Design review of a nanobody against a PqqD family protein

Target, a PqqD family protein from unclassified Bacillota (possibly one domain of it): MMQQLTLEMVIRRKKEISAADLGMEVAMLNEENGMYYALGEVGTRIWQLIENEVSIKTIVEQLLLEYEVEKDECEKDVFAFMDKMVASKLVYISNCI

Starting nanobody: QVQLVESGGGLVQSGDSLRLSCTASGRIDQFIDLGWYRQAPGKRRELVADIVSGLMYEYADSVKGRFTISRDNTKDTVYLQMNSLKPEDTAVYYCNAKDEETKKDYWGKGTQVTVSS

Co-folded model of the target and the binder:
Amino acid sequence: MMQQLTLEMVIRRKKEISAADLGMEVAMLNEENGMYYALGEVGTRIWQLIENEVSIKTIVEQLLLEYEVEKDECEKDVFAFMDKMVASKLVYISNCI
Amino acid sequence: QVQLVESGGGLVQSGDSLRLSCTASGRIDQFIDLGWYRQAPGKRRELVADIVSGLMYEYADSVKGRFTISRDNTKDTVYLQMNSLKPEDTAVYYCNAKDEETKKDYWGKGTQVTVSS
């Protein structure tokens, strides 16, 4: 069972993942699991924010500045997104900095 | 408890299109993960397409460019648009919704899609 994510956890892109920047969208292929991914506008923004290592807290804080969304809803959506990114082996996550 | 009902399956010829619908008995905006799975005879159920909060769309490589998942929250319905169908797409297609907080999965009873050559 995957451990529950926290705001203090740090996200880092996997270098191995092929990503194509299509402007407002990003497409990714993970050859290991045979899955194709497409990110919408907000998902693409999150991908940009994790260009360098960043905490989930920082991601949420930045999205709250850029979008009209409630804090609770933003956190829920970011956690679900990151759970999927980790499960899809697109990113690494850690407690350590 | 949410019930999911699939519709739109049927018998079609290779190259045809079908659109599957999955209507929920409750609001689908409460679910973070919404998806379509399929199971062909003698095979394990496999993920076909998935939506995560509208932020990310996930597709099996075998359906890339041919299938599109979408949702309409006003109708509490999830769709799978299937274009350029092939005989290997023949399967029972299942709608799935996952409550991220409780980790409960909800499944429909499935709809048969059969593609003849």
């Amino acid at each position: 069972m995957m451990q529950q994510l926290t705001l203090e956890m740090v996200i880092r892109r996997k270098k191995e993942i092929s990503a194509a920047d299509l402007g407002m969208e990003v497409a990714m292929l993970n050859e290991e699991n045979g899955m194709y991914y497409a990110l919408g506008e907000v998902g693409t923004r999150i991908w940009q924010l994790i260009e360098n290592e960043v905490s989930i807290k920082t991601i949420v804080e930045q999205l709250l500045l850029e979008y009209e969304v409630e804090k609770d809803e933003c956190e829920k959506d970011v956690f679900a997104f990151m759970d999927k990114m980790v499960a899809s082996k697109l990113v690494y996550i850690s407690n350590c900095i | 408890q949410v019930q999911l009902v699939e519709s739109g399956g049927g018998l079609v010829q290779s190259g045809d299109s079908l659109r599957l619908s999955c209507t929920a008995s409750g609001r689908i905006d409460q679910f973070i993960d919404l998806g379509w799975y399929r199971q062909a005879p003698g095979k394990r159920r496999e993920l076909v397409a998935d939506i995560v909060s509208g932020l990310m769309y996930e597709y099996a490589d075998s359906v890339k460019g041919r299938f599109t998942i979408s949702r309409d929250n006003t109708k509490d319905t999830v769709y799978l648009q299937m274009n350029s169908l092939k005989p290997e797409d023949t399967a029972v297609y299942y709608c799935n919704a996952k409550d991220e907080e409780t980790k409960k999965d909800y499944w429909g009873k499935g709809t048969q899609v059969t593609v003849s050559s």

The target site combined an extended stretch, Gly34 to Gly40, with a helical face that included Val42, Asp77, Ala80, Phe81, Lys84 and Met85. The starting binder ran its CDR2 along that stretch through backbone hydrogen bonds, while its Asp50 and Glu58 formed salt bridges with target Lys84. Numbering is sequential along each chain and follows no antibody scheme.

All structures and outcomes were computed, and none was measured. Each trial was compared with the parent sequence, meaning the best design up to that point.

Trial 1. With p.Ser53Leu, the modelled complex seemed just as tightly bound, and the parent sequence stayed. In CDR2, the serine had only grazed target Asp77 and Ala80, whereas leucine packed against Ala80 and Phe81. Binder Val52 lost target Ala80 and binder Leu55 lost Asp77, which may have offset the gain.

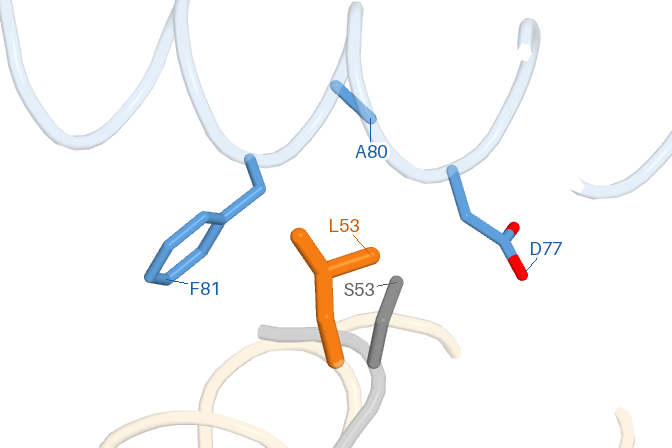
Binder p.Ser53Leu beside target Asp77, Ala80 and Phe81, with the old side chain gray, the new one orange and target residues blue. In every panel, a dashed line is a polar contact in that particular model; only those that persist from model to model count as bonds in the text.

Trial 2. For p.Gln30Trp + p.Tyr57Asn, predicted binding was lower. Binder Gln30, in CDR1, had scarcely reached target Lys76, and binder Tyr57, in CDR2, had shared a backbone hydrogen bond with target Ala38. The variant could not be placed reliably, and neither change could be singled out.

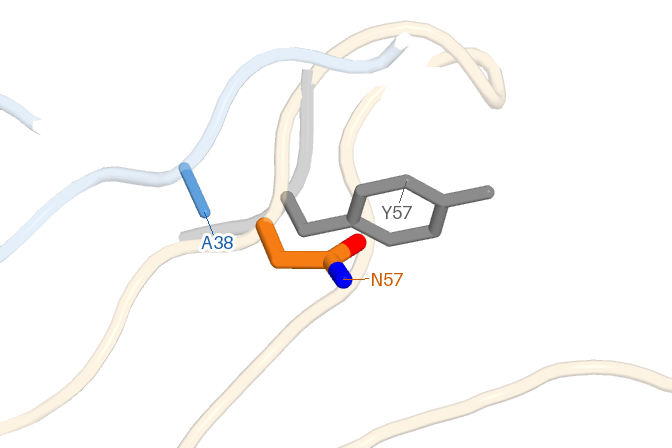
Binder p.Tyr57Asn beside target Ala38.

Trial 3. The computed effect of p.Tyr57Leu alone was unfavorable for binding, and the pose was uncertain. Leucine can make the same backbone bond to target Ala38, so the contacts did not explain the loss.

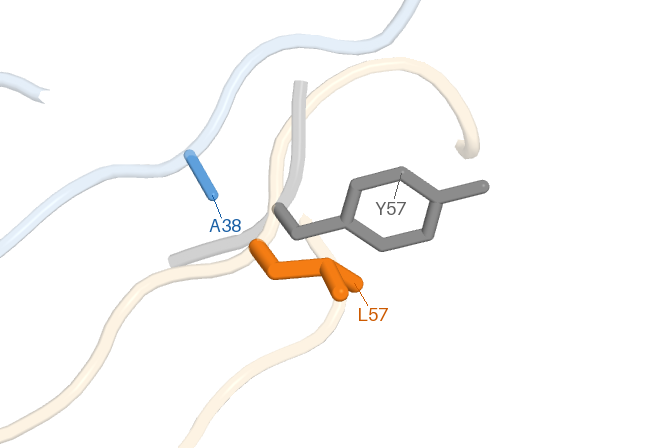
Binder p.Tyr57Leu beside target Ala38.

Trial 4. With p.Gln30Phe, the modelled complex seemed more loosely bound and had no dependable arrangement. The glutamine had only brushed target Lys76. Both aromatic replacements had now fared poorly, perhaps because this peripheral position offered a ring little to pack against.

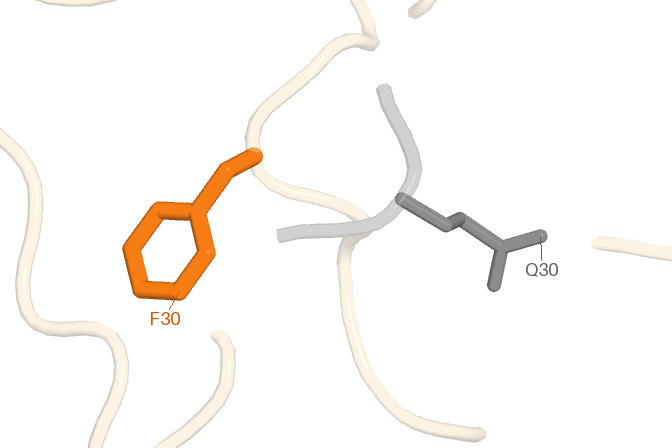
Binder p.Gln30Phe laid onto the parent's pose, with no target residue close enough to draw.

Trial 5. For p.Gly54Tyr + p.Tyr57Leu, predicted binding was higher, and the pair entered the parent sequence. Binder Gly54 had made no steady contact, but the tyrosine packed against target Val42 and Asp77 and hydrogen-bonded to Asp77. Binder Leu57 kept the backbone bond to target Ala38. Binder Leu55 also reached target Gly43, and binder Lys103 paired with target Asp83. Since Leu57 alone had been unfavorable, the tyrosine probably drove the gain, supplying a ring for packing and a hydroxyl suited to an acid.

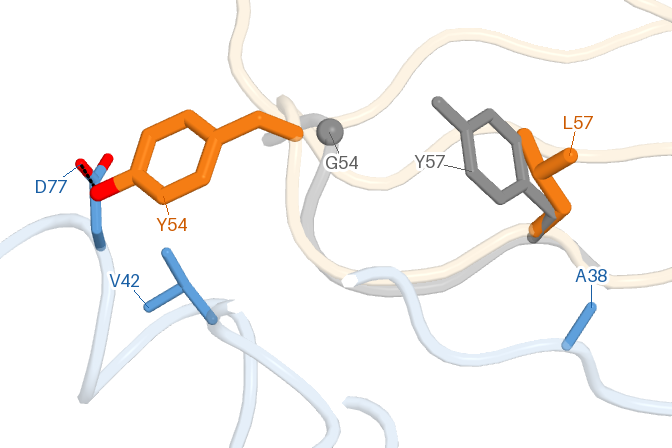
Binder p.Gly54Tyr + p.Tyr57Leu beside target Ala38, Val42 and Asp77.

Trial 6. The computed effect of p.Tyr54Arg + p.Glu101Trp was unfavorable. The arginine formed salt bridges with target Glu73 and Asp77 but gave up the tyrosine's packing. In CDR3, tryptophan replaced a salt bridge to target Lys76 with a glancing contact. Binder Asp33 and Lys103 also lost salt bridges to target Lys84 and Asp83. The new charge pairs apparently did not compensate, though either change could have been responsible.

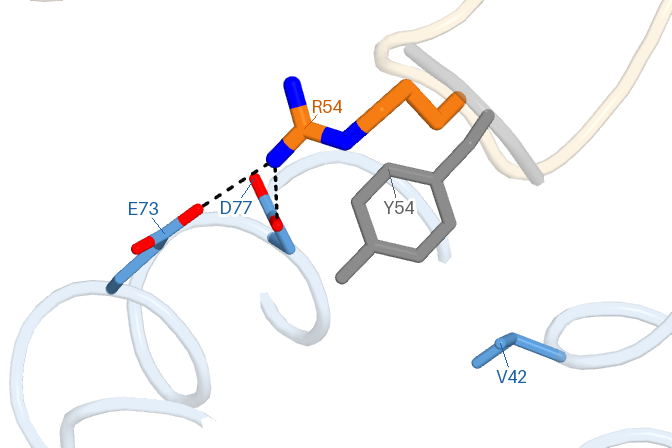
Binder p.Tyr54Arg beside target Val42, Glu73 and Asp77.

Trial 7. With p.Val52Lys + p.Leu55Phe, the modelled complex seemed far more loosely bound, with no reliable pose. Binder Val52 had rested against target Lys84, so a lysine there may have been repelled. Binder Leu55 had bonded to the backbone of target Gly40 and nestled among Val42, Gly43, Asp77 and Phe81, where a rigid ring may not have fitted. The two effects were not separated.

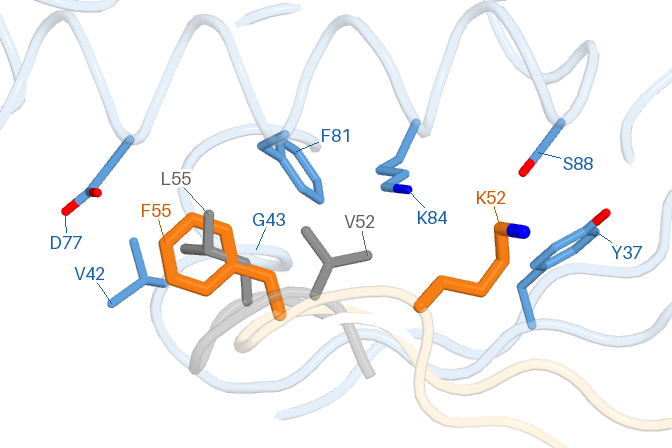
Binder p.Val52Lys + p.Leu55Phe beside target Tyr37, Val42, Gly43, Asp77, Phe81, Lys84 and Ser88.

Trial 8. For p.Ser53Leu, retried on the current parent sequence, predicted binding was higher, and the change was kept. Leucine packed against target Asp77, which serine had hardly reached, although binder Leu55 lost Asp77 and binder Met56 lost target Lys84. The same change had been neutral in trial 1, so its value appeared to depend on context, possibly the neighboring Tyr54.

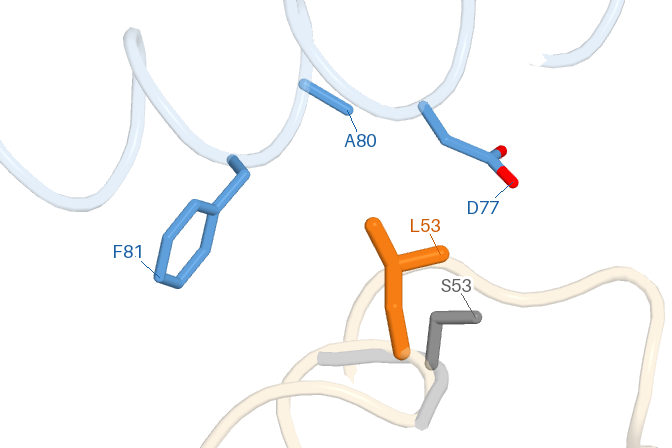
Binder p.Ser53Leu beside target Asp77, Ala80 and Phe81.

Trial 9. The computed effect of the reversion p.Tyr54Gly was strongly unfavorable, and the binder could no longer be placed with confidence. Glycine removed the side chain that had packed on target Val42 and hydrogen-bonded to Asp77. This single change showed how heavily the parent's predicted binding relied on the tyrosine.

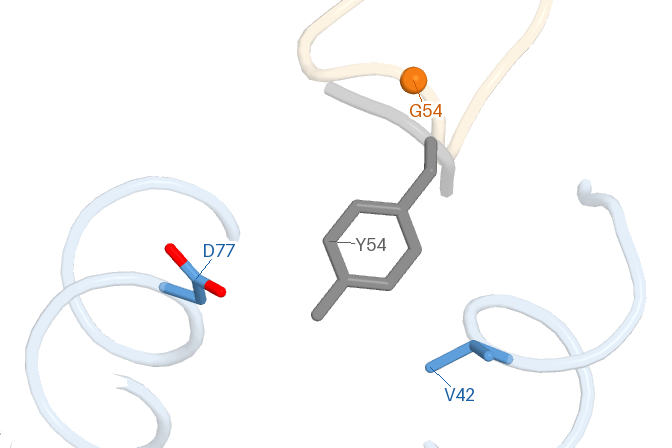
Binder p.Tyr54Gly beside target Val42 and Asp77.

Trial 10. With p.Met56Trp, the modelled complex seemed far more loosely bound and lacked a trustworthy pose. The CDR2 methionine had occupied a hydrophobic pocket formed by target Tyr37, Leu39, Phe81 and Met85. Tryptophan was probably too large and rigid for a space that suited a flexible, unbranched chain.

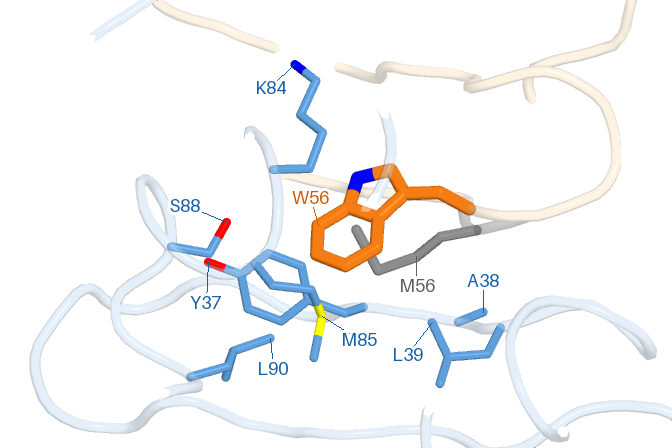
Binder p.Met56Trp beside target Tyr37, Ala38, Leu39, Lys84, Met85, Ser88 and Leu90.

Trial 11. For p.Tyr59Ala, predicted binding was much lower, and no convincing pose emerged. Binder Tyr59, in CDR2, had both packed against target Tyr36 and bonded to its backbone. Alanine can still make that bond, so the loss probably reflected the missing ring, which may also have steadied the binder's strand.

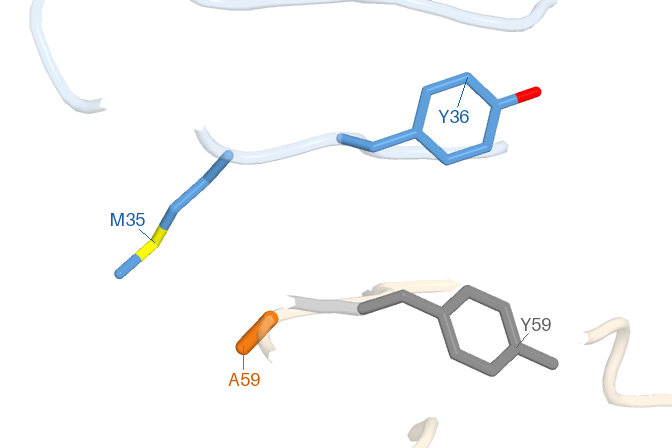
Binder p.Tyr59Ala beside target Met35 and Tyr36.

Trial 12. The computed effect of p.Leu57Trp + p.Tyr59Met was unfavorable. Both positions kept their backbone bonds, and the tryptophan added packing on target Gly40. However, methionine did not reproduce the packing on target Tyr36, and binder Glu58 lost its hydrogen bond to target Tyr37. This fitted a preference for tyrosine at binder position 59, although the tryptophan could have contributed.

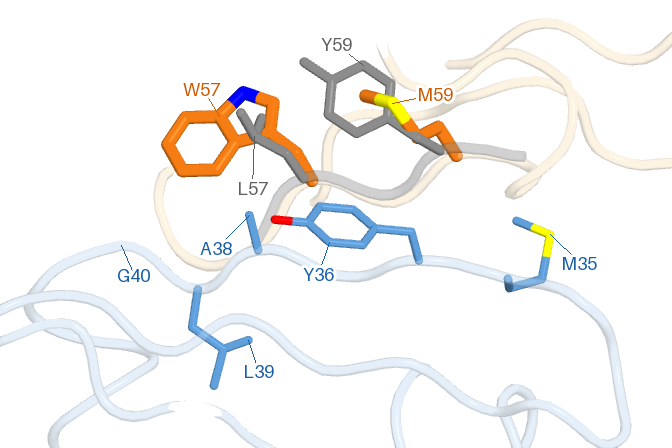
Binder p.Leu57Trp + p.Tyr59Met beside target Met35, Tyr36, Ala38, Leu39 and Gly40.

Trial 13. With p.Asp33Glu + p.Glu58Ala, the modelled complex seemed more tightly bound, and both changes entered the parent sequence. In CDR1, Asp33 had by then only grazed target Lys84, but the longer glutamate packed against it and formed a salt bridge. Binder Ala58 still packed on target Tyr37, while giving up the hydrogen bond to it, the Met35 contact and the Lys84 salt bridge. Binder Met56 regained target Lys84. Approaching that lysine from position 33 may have suited it better, but neither change was tested alone.

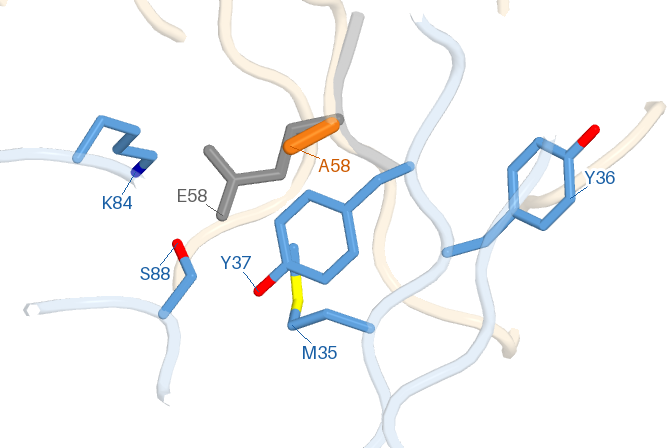
Binder p.Glu58Ala beside target Met35, Tyr36, Tyr37, Lys84 and Ser88.

Trial 14. For p.Met56Leu + p.Lys103Tyr, predicted binding was lower. Leucine touched the same pocket residues as methionine, and binder position 103, in CDR3, had no steady contact before or after. The visible loss lay at binder Tyr54, which parted from target Val42 and Asp77.

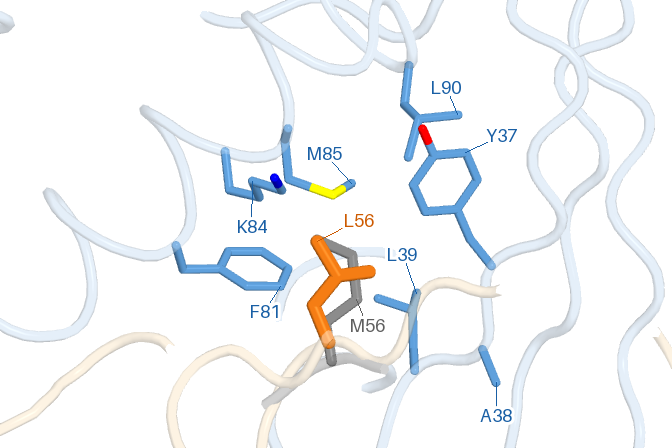
Binder p.Met56Leu beside target Tyr37, Ala38, Leu39, Phe81, Lys84, Met85 and Leu90.

Trial 15. The computed effect of p.Met56Leu alone was unfavorable. Leucine missed target Leu39, and binder Tyr54 again lost its packing and hydrogen bond, so this change sufficed to cause that loss. The shorter, branched side chain may have seated differently and shifted the CDR2 loop.

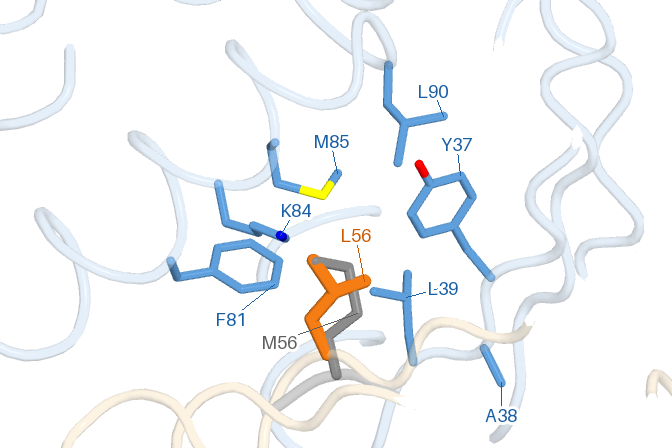
Binder p.Met56Leu beside target Tyr37, Ala38, Leu39, Phe81, Lys84, Met85 and Leu90.

Trial 16. With p.Asp105Glu, the modelled complex seemed about as tightly bound, and the parent sequence stayed. Neither acid at this CDR3 position made steady contact with the target.

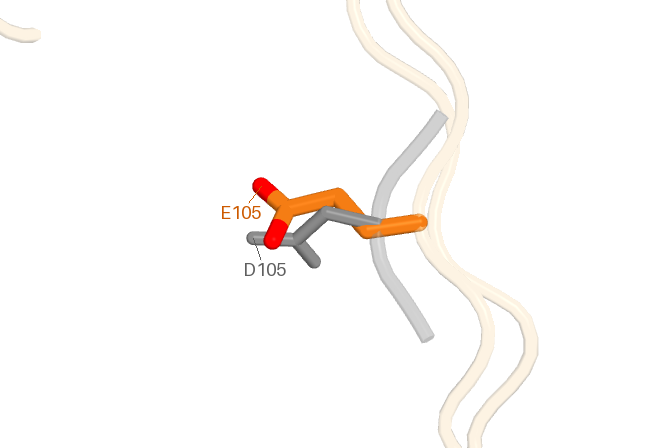
Binder p.Asp105Glu, with no target residue close enough to draw.

The best design came from trial 13 and carried p.Asp33Glu + p.Ser53Leu + p.Gly54Tyr + p.Tyr57Leu + p.Glu58Ala. Its predicted binding was far better than the start's, with moderate confidence in the interface.

Final nanobody: QVQLVESGGGLVQSGDSLRLSCTASGRIDQFIELGWYRQAPGKRRELVADIVLYLMLAYADSVKGRFTISRDNTKDTVYLQMNSLKPEDTAVYYCNAKDEETKKDYWGKGTQVTVSS

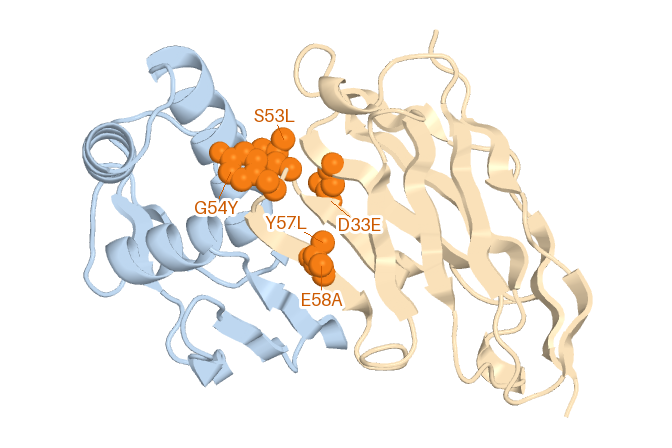
The final complex, with the target pale blue, the binder pale orange and side chains that differ from the start as orange spheres.

The predictions favored a binder whose Leu55, Leu57, Tyr59 and Asp61 paired backbone to backbone with target Gly40, Ala38, Tyr36 and Gly34. On that strand and its adjoining loop, they favored a flexible methionine at 56 for the hydrophobic pocket, tyrosine at 54 against target Val42 and Asp77, and leucine at 53 once that tyrosine was present. Tyrosine was also preferred at 59, although its packing on target Tyr36 was no longer evident in the final model. Target Lys84 was well served by binder acids at 33 and 50 and a valine at 52, with alanine accepted at 58.

The predictions argued against removing the ring at binder position 54 or 59, placing tryptophan or leucine at 56, and adding aromatics at 30. Lysine at 52 and phenylalanine at 55 were strongly disfavored, but had been tried only together.